# Side-chain changes in a minibinder modelled against FlbT

The binder covered a helical surface of the flagellar protein FlbT from Verrucomicrobiota, where hydrophobic side chains lie among charged and polar ones. The starting design, a 93-residue minibinder, faced this surface with helices 1 and 3. All structures and changes in binding were predicted computationally, and none was confirmed by measurement.

Target sequence: MALKLKLKPHESVFLNGALIKNGSSSAEFEVLNQVPLLREKDILLEADADTSCKKLYLIVQTMYFDPSKKLDCFQLFSQLALDVIRAAPSTGQFLEKIHPLVSDSDYYHALKETQKLIQYEAQLLANAKQAK

Starting binder: SSKNLQRIFSKFFKALIRLLMKIRSGEVKSLEDKKKIENELKKAFNDAVEELREEIEKDEDLKEEAKIILKIIKSQIDDIKKDLDRKYDKFKN

Structure prediction before any mutation:
Amino acid sequence: MALKLKLKPHESVFLNGALIKNGSSSAEFEVLNQVPLLREKDILLEADADTSCKKLYLIVQTMYFDPSKKLDCFQLFSQLALDVIRAAPSTGQFLEKIHPLVSDSDYYHALKETQKLIQYEAQLLANAKQAK
Amino acid sequence: SSKNLQRIFSKFFKALIRLLMKIRSGEVKSLEDKKKIENELKKAFNDAVEELREEIEKDEDLKEEAKIILKIIKSQIDDIKKDLDRKYDKFKN
Repeated sequence: MALKLKLKPHESVFLNGALIKNGSSSAEFEVLNQVPLLREKDILLEADADTSCKKLYLIVQTMYFDPSKKLDCFQLFSQLALDVIRAAPSTGQFLEKIHPLVSDSDYYHALKETQKLIQYEAQLLANAKQAK
Repeated sequence: SSKNLQRIFSKFFKALIRLLMKIRSGEVKSLEDKKKIENELKKAFNDAVEELREEIEKDEDLKEEAKIILKIIKSQIDDIKKDLDRKYDKFKN
């Protein structure tokens, strides 16, 4: 199944193990088969990972970008995930969904579920600030 | 396969999440409650170890990955036991 991939000038995309940055002109491609793809809007920069759940996202993203780091990242992910649950047990329901996706190397859906966890974390942090 | 080891760990991880939620929800109100959770934790550990052993017997190339997973499992067991002991001690006192 072909996918049309349009890139704006200087837009980045992750495509099947490569992180590609477009040049100064718009580009259009057809991706002729199903491969891993992550658009720039879903790519998290390390400098922006300023919460524990964003760090979970970054770890999954690293596994997605570089399978050679899978075991090291799996250890880091597991430890941080349990630390998050200890701090906020209600996050457990999200992490129960995310962990099997990571184990199955379904990184796209793992990242999408982790985005939901990040949104939930933001709500928890906002509520804690309001309760003061 | 490596995928099977990841599934074994994921199953164990689910069990830990559920036990941690029980500990944090205030369900530990007696020594009986504490021992019940300790037994569930021991069962989850033993099940994971046996499943890892079975996968290594099928494919010895998995041994190093299984060692890493087992180290994580042992560390998480110890941490959950500490959480349980702290929670019970606070309730008792």

Each design was built on and compared with the reference, the best design up to that point, initially the starting binder. Changes always refer to binder residues.

## 1. F13→N

The F13→N change decreased predicted affinity. F13, on helix 1, had lain against target S78, A81, L82 and H99, whereas the variant could not be placed reliably. Asparagine is short and polar, and probably could not cover this partly hydrophobic patch.

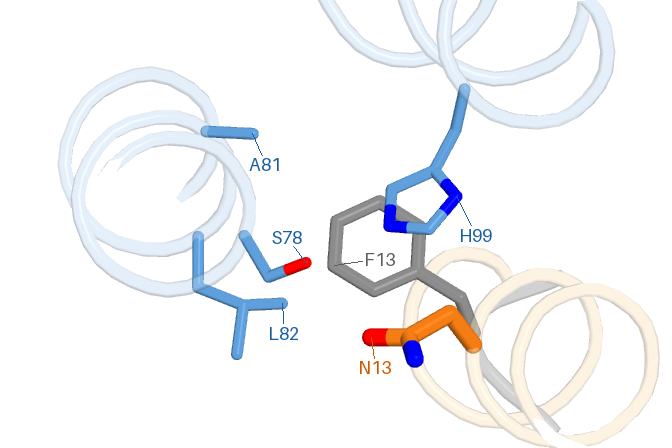
F13→N beside target S78, A81, L82 and H99, with the old side chain gray, the new one orange and target residues blue. In every panel, a dashed line is a polar contact in that particular model; only those that persist from model to model count as bonds in the text.

## 2. I17→M

Predicted affinity after I17→M stood above that of the reference. Isoleucine, on helix 1, had contacted target I85, G92, L95 and E96; methionine kept I85 and L95 and reached L82 and H99 instead of the others. Its longer, unbranched chain may have fitted this hydrophobic site more easily. Binder L20 also gained target L82, although some contacts elsewhere were lost. This design became the reference.

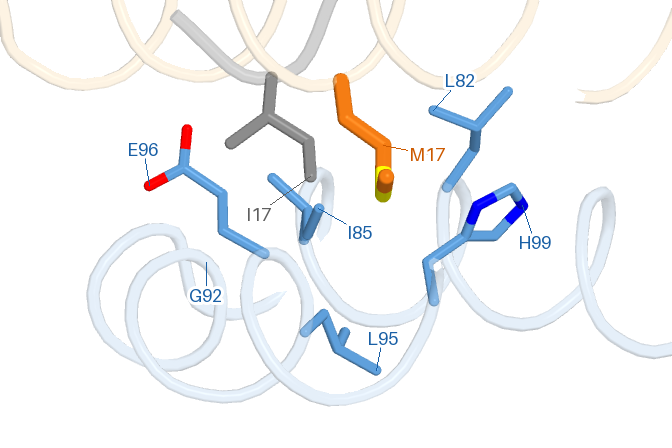
I17→M with target L82, I85, G92, L95, E96 and H99.

## 3. E65→L

E65→L was evaluated for binding, and the prediction was unfavorable. Both side chains rested against target L71 from helix 3, so the contacts did not explain the decline. Offering a hydrophobic partner to that leucine brought no benefit, and E65 was retained.

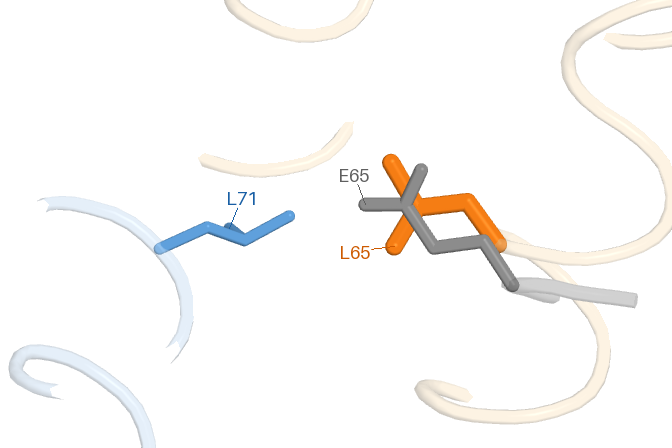
E65→L next to target L71.

## 4. M17→L + E65→Y

With M17→L + E65→Y, predicted binding deteriorated sharply. No dependable complex was obtained to compare with the contacts of M17 (target L82, I85, L95 and H99) and E65 (target L71). Leucine is branched and shorter than methionine, and tyrosine much bulkier than glutamate; either could have disturbed the fit.

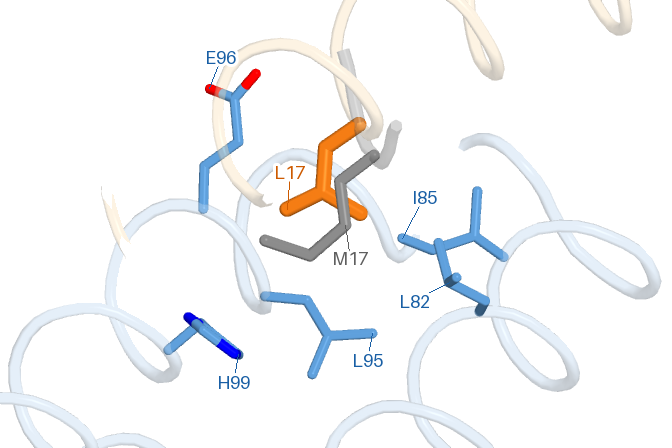
M17→L with target L82, I85, L95, E96 and H99.

## 5. S2→Q + Q6→V

The predicted result of S2→Q + Q6→V was much better binding. Near the start of helix 1, S2 had made no lasting contact, while Q2 grazed target L71. V6 lay against target F74, as Q6 had. A compact nonpolar side chain may suit that aromatic ring better, but the modest contact differences did not account for so large a gain. Both changes entered the reference, their contributions unseparated.

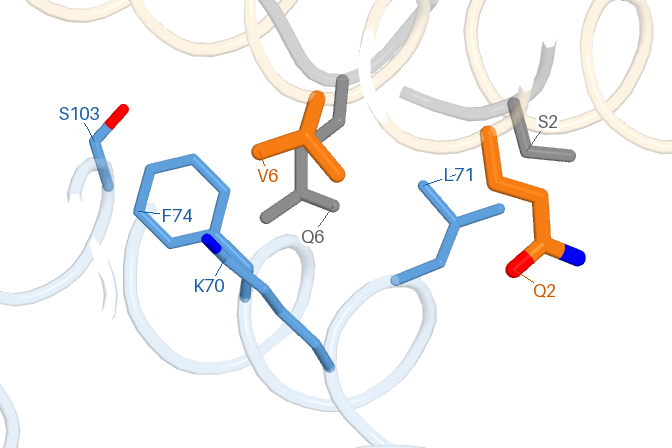
Q6→V and S2→Q with target K70, L71, F74 and S103.

## 6. S10→G + L20→I + I72→A

Together, S10→G + L20→I + I72→A lowered computed affinity. Glycine lost serine's hydrogen bond to target S103 and only brushed target F74 and H99. I20 retained leucine's contacts with target L82, I85 and R86, while A72, on helix 3, lost hold of target Q75 and Q79. New polar contacts to target E96 and R86 evidently did not compensate. Glycine may also have destabilized helix 1, but no change was isolated.

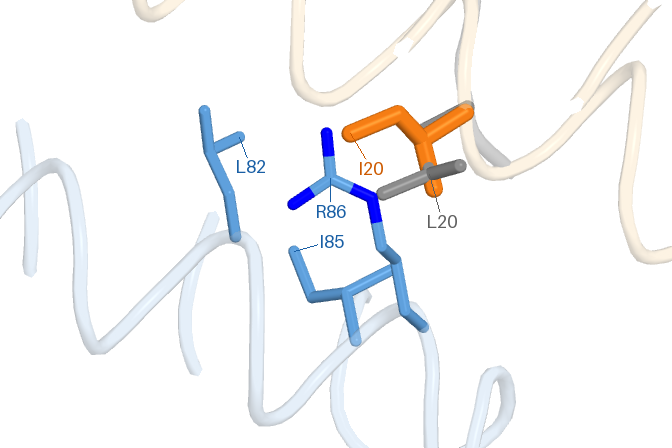
L20→I with target L82, I85 and R86.

## 7. M17→F + D79→G + D83→Y

Modelled affinity after M17→F + D79→G + D83→Y fell far below that of the reference, and the binder's position became uncertain. The changes put a rigid ring in the hydrophobic site of M17 and removed two helix 3 carboxylates near target R86. Binder D79 had scarcely reached that arginine, but D83 had formed a salt bridge with it. Crowding and lost charge pairing were both plausible causes.

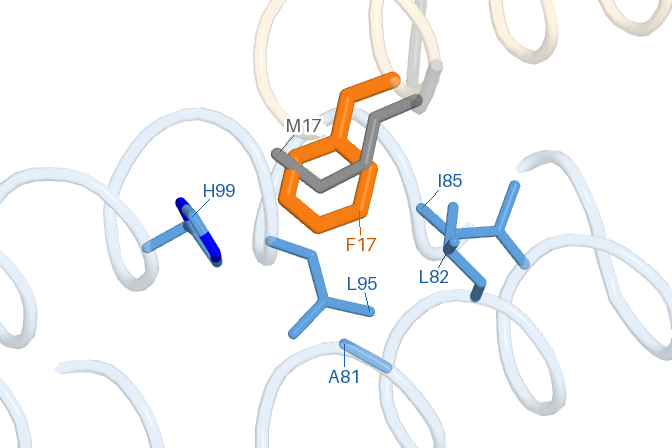
M17→F with target A81, L82, I85, L95 and H99.

## 8. F9→N + M17→T

For F9→N + M17→T, the binding prediction was strongly unfavorable. F9, on helix 1, had covered target F74, Q75 and S78, of which asparagine kept only F74. Threonine kept target I85 but lost L82, L95 and H99. The hydrogen bond from binder S10 to target S103 also disappeared. The smaller, more polar side chains probably left too much hydrophobic surface uncovered.

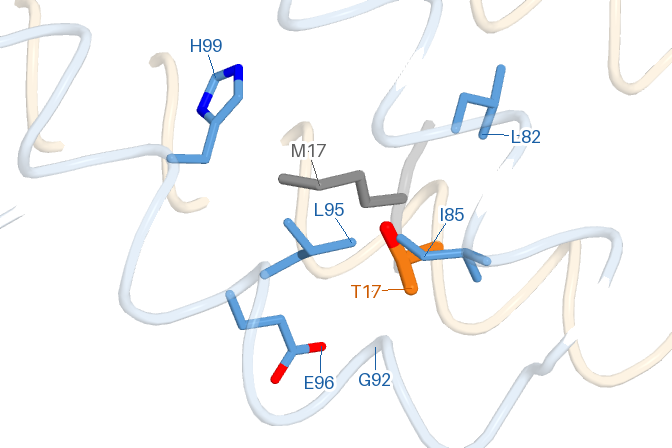
M17→T with target L82, I85, G92, L95, E96 and H99.

## 9. F9→N

With F9→N alone, predicted binding deteriorated. Asparagine made only glancing contact with target F74 and Q75 and none with S78, so the phenyl ring appeared useful with these neighboring residues. The decline was smaller than in design 8, suggesting that M17→T had added to that loss.

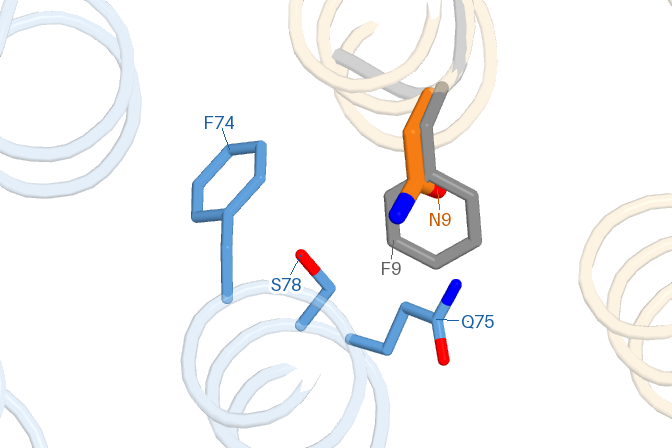
F9→N with target F74, Q75 and S78.

## 10. Q2→E + L20→K + I69→L

Q2→E + L20→K + I69→L was predicted to be much worse, and yielded no trustworthy binding arrangement. Q2 and I69 (helix 3) had only skimmed the target around L71, whereas L20 had nestled against target L82, I85 and R86. A positive charge beside hydrophobic residues and an arginine was the likeliest problem, although it was not tested alone.

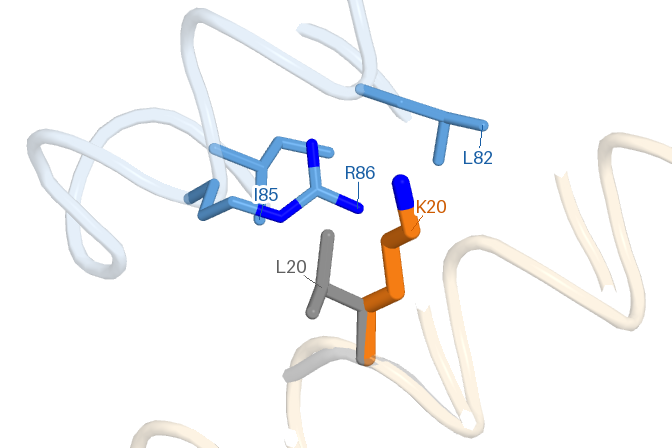
L20→K, with the variant overlaid on the reference's pose, beside target L82, I85 and R86.

## 11. D83→N

The D83→N change greatly decreased predicted affinity. Aspartate had lain against target R86 and formed a salt bridge with it; asparagine made only faint contact. Because these side chains are nearly the same size, this single change pointed to the negative charge as the important property.

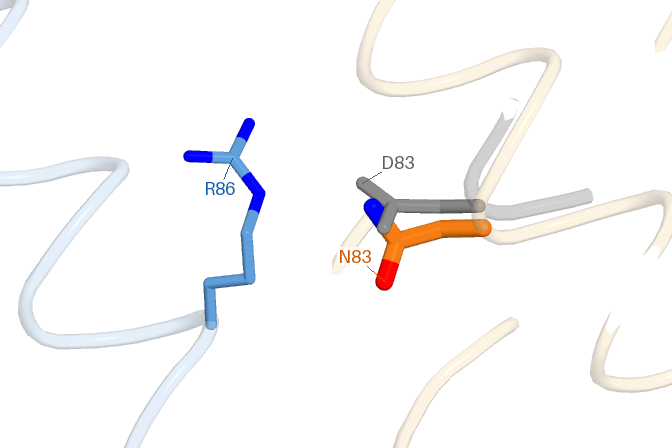
D83→N opposite target R86.

## 12. L16→M + R24→M

Computed affinity after L16→M + R24→M rose above that of the reference. M16 touched target L82 more lightly than leucine had. Further along helix 1, M24 gave up arginine's hydrogen bond to the backbone of target R86 but lay against R86 and P89. Binder M21 also gained target I85, while M17 lost target L82. Removing a positive charge near R86 may have helped, though neither change was isolated. Both were carried forward.

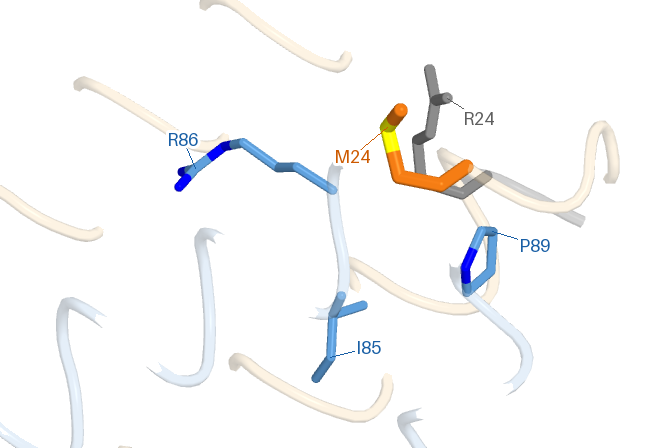
R24→M with target I85, R86 and P89.

## 13. F13→Q + E65→Q

The binding prediction for F13→Q + E65→Q was neutral. Q13 lost target A81 but kept S78, L82 and H99, and added a hydrogen bond to the S78 backbone. Q65 still met target L71. Position 13 therefore did not strictly need a ring, and glutamine's extra length may have preserved packing that asparagine could not in design 1. The reference was unchanged.

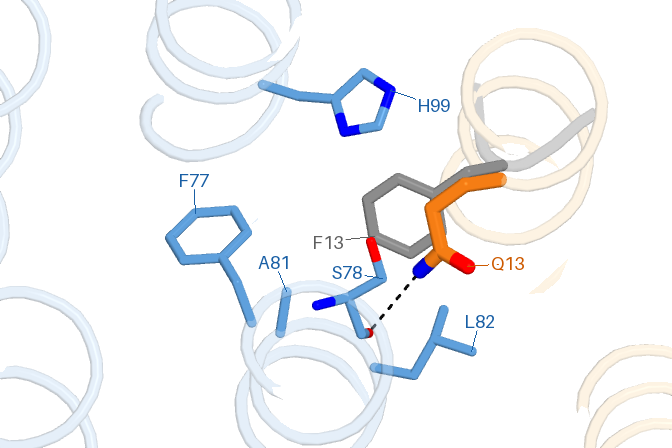
F13→Q with target F77, S78, A81, L82 and H99.

## 14. K14→S + M21→K + D83→Q

With K14→S + M21→K + D83→Q, modelled binding weakened. Position 14 remained in marginal contact with target H99. K21 formed a salt bridge with target E96 but gave up methionine's packing against I85 and G92. Q83 hydrogen-bonded to target R86 in place of the salt bridge. The new charge pair apparently did not make up for the lost packing and the old pair.

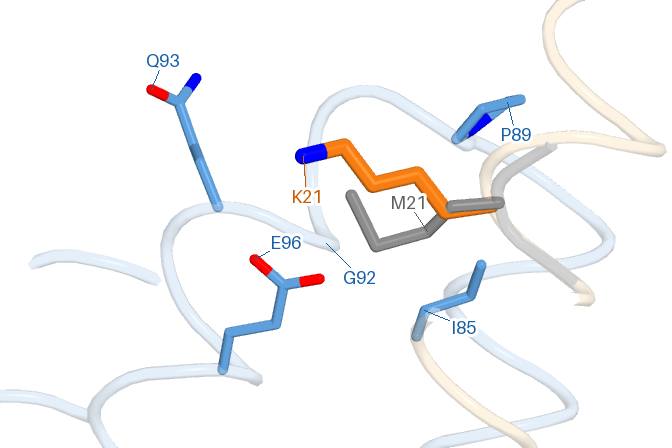
M21→K with target I85, P89, G92, Q93 and E96.

## 15. F9→N + S10→D + F13→L

The predicted result of F9→N + S10→D + F13→L was better binding. N9 kept target F74 and lost S78. D10 hydrogen-bonded to target H99 and lay against F74, H99 and S103, though serine's hydrogen bond to S103 was gone. L13 kept target S78 and L82 and reached F77 in place of A81 and H99. Binder Q76 gained a hydrogen bond to target Q79.

Since F9→N alone had been unfavorable, its new neighbors may have offset its cost or altered the local fit. All three changes entered the reference.

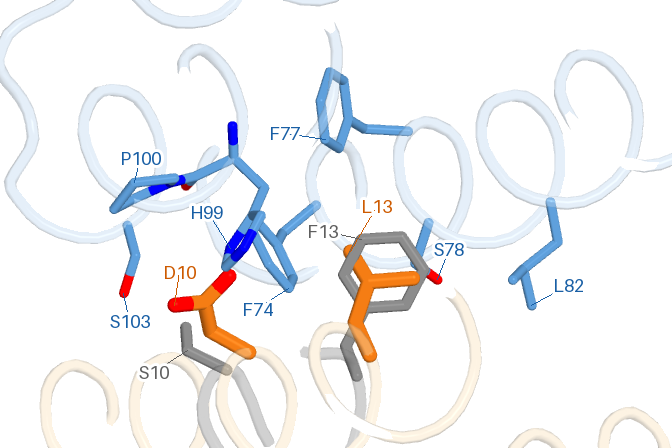
F13→L and S10→D with target F74, F77, S78, L82, H99, P100 and S103.

## 16. V6→E + M24→Y

V6→E + M24→Y greatly reduced predicted affinity. E6 formed a salt bridge with target K70 but lost valine's contacts with L71 and F74. Y24 met target R86 and P89, as methionine had, and binder Q76 lost its hydrogen bonds to target S78 and Q79. Trading hydrophobic packing for a charge pair may have been costly, although an effect of the bulky tyrosine could not be excluded.

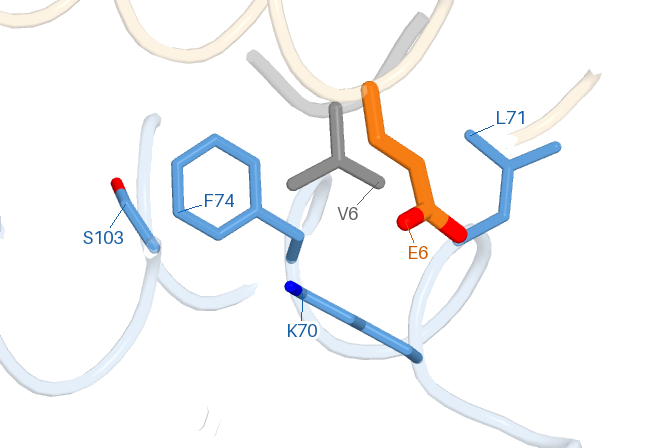
V6→E with target K70, L71, F74 and S103.

## 17. D61→S + I72→N

Predicted affinity after D61→S + I72→N stood about level with that of the reference, which was retained. Position 61, on helix 3, made no lasting target contact with either side chain. N72 replaced isoleucine's packing against target Q75 with a hydrogen bond, an apparently even exchange opposite a polar residue.

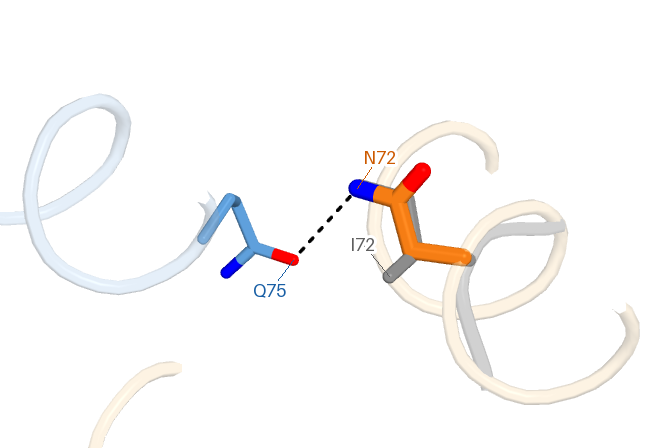
I72→N next to target Q75.

## 18. I72→G

I72→G was judged neutral for predicted binding and was not carried forward. Glycine scarcely reached target Q75, but binder I68 took up that contact and I69 met target L71, while binder Q76 lost its hydrogen bonds to the target. The side chain at 72 seemed dispensable here, suggesting that the loss in design 6 arose mainly from its other changes.

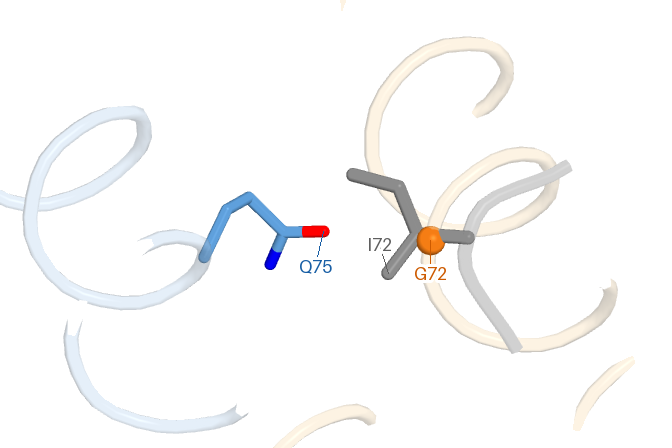
I72→G next to target Q75.

## 19. V6→G + E65→K

With V6→G + E65→K, computed binding deteriorated. Glycine lost valine's contacts with target K70, L71 and F74, while K65 still rested against target L71. Lost packing at position 6 was a plausible cause, consistent with design 16, but the charge reversal at 65 may also have contributed.

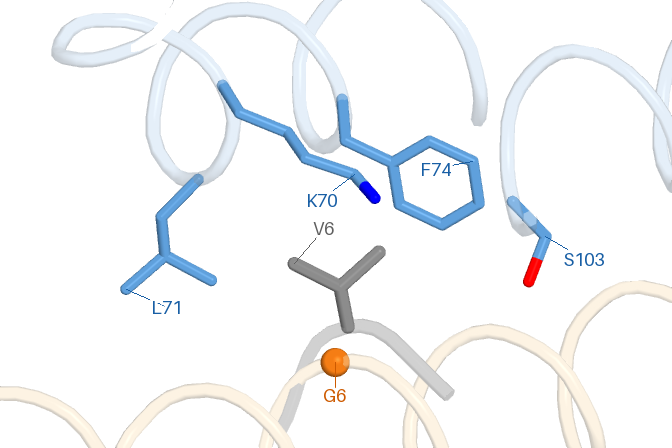
V6→G with target K70, L71, F74 and S103.

## What the predictions favor on this surface

Design 15 was the best overall, with a confidently modelled interface and far better predicted binding than the starting binder. It carried S2→Q + Q6→V + F9→N + S10→D + F13→L + L16→M + I17→M + R24→M.

Final binder: SQKNLVRINDKFLKAMMRLLMKIMSGEVKSLEDKKKIENELKKAFNDAVEELREEIEKDEDLKEEAKIILKIIKSQIDDIKKDLDRKYDKFKN

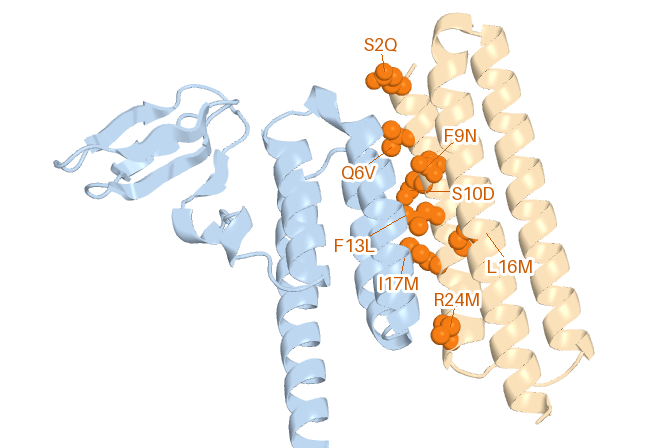
The final complex, with the target pale blue, the binder pale orange and side chains that differ from the start as orange spheres.

The predictions favored a largely hydrophobic face on helix 1, backed by an acidic residue on helix 3. The clearest single-change evidence supported methionine at binder position 17, against target I85 and L95, and aspartate at 83, paired with target R86. Position 13, over target S78 and L82, accepted phenylalanine, leucine or glutamine, but not the shorter polar asparagine.

Combined changes suggested a compact hydrophobic residue at binder position 6, against target L71 and F74, and nonpolar side chains at 20, 21 and 24, along target L82 to G92. Binder D10, hydrogen-bonded to target H99, was favored as part of a set with N9 and L13. Position 72 was permissive, whereas glutamate was preferred to leucine at 65.

The predictions argued against neutralizing binder D83 or introducing N9 on its own. Less directly, they disfavored leucine, phenylalanine or threonine at 17, glycine at 6 or 10, and charged residues at 6, 20 or 21, even where these formed a new salt bridge.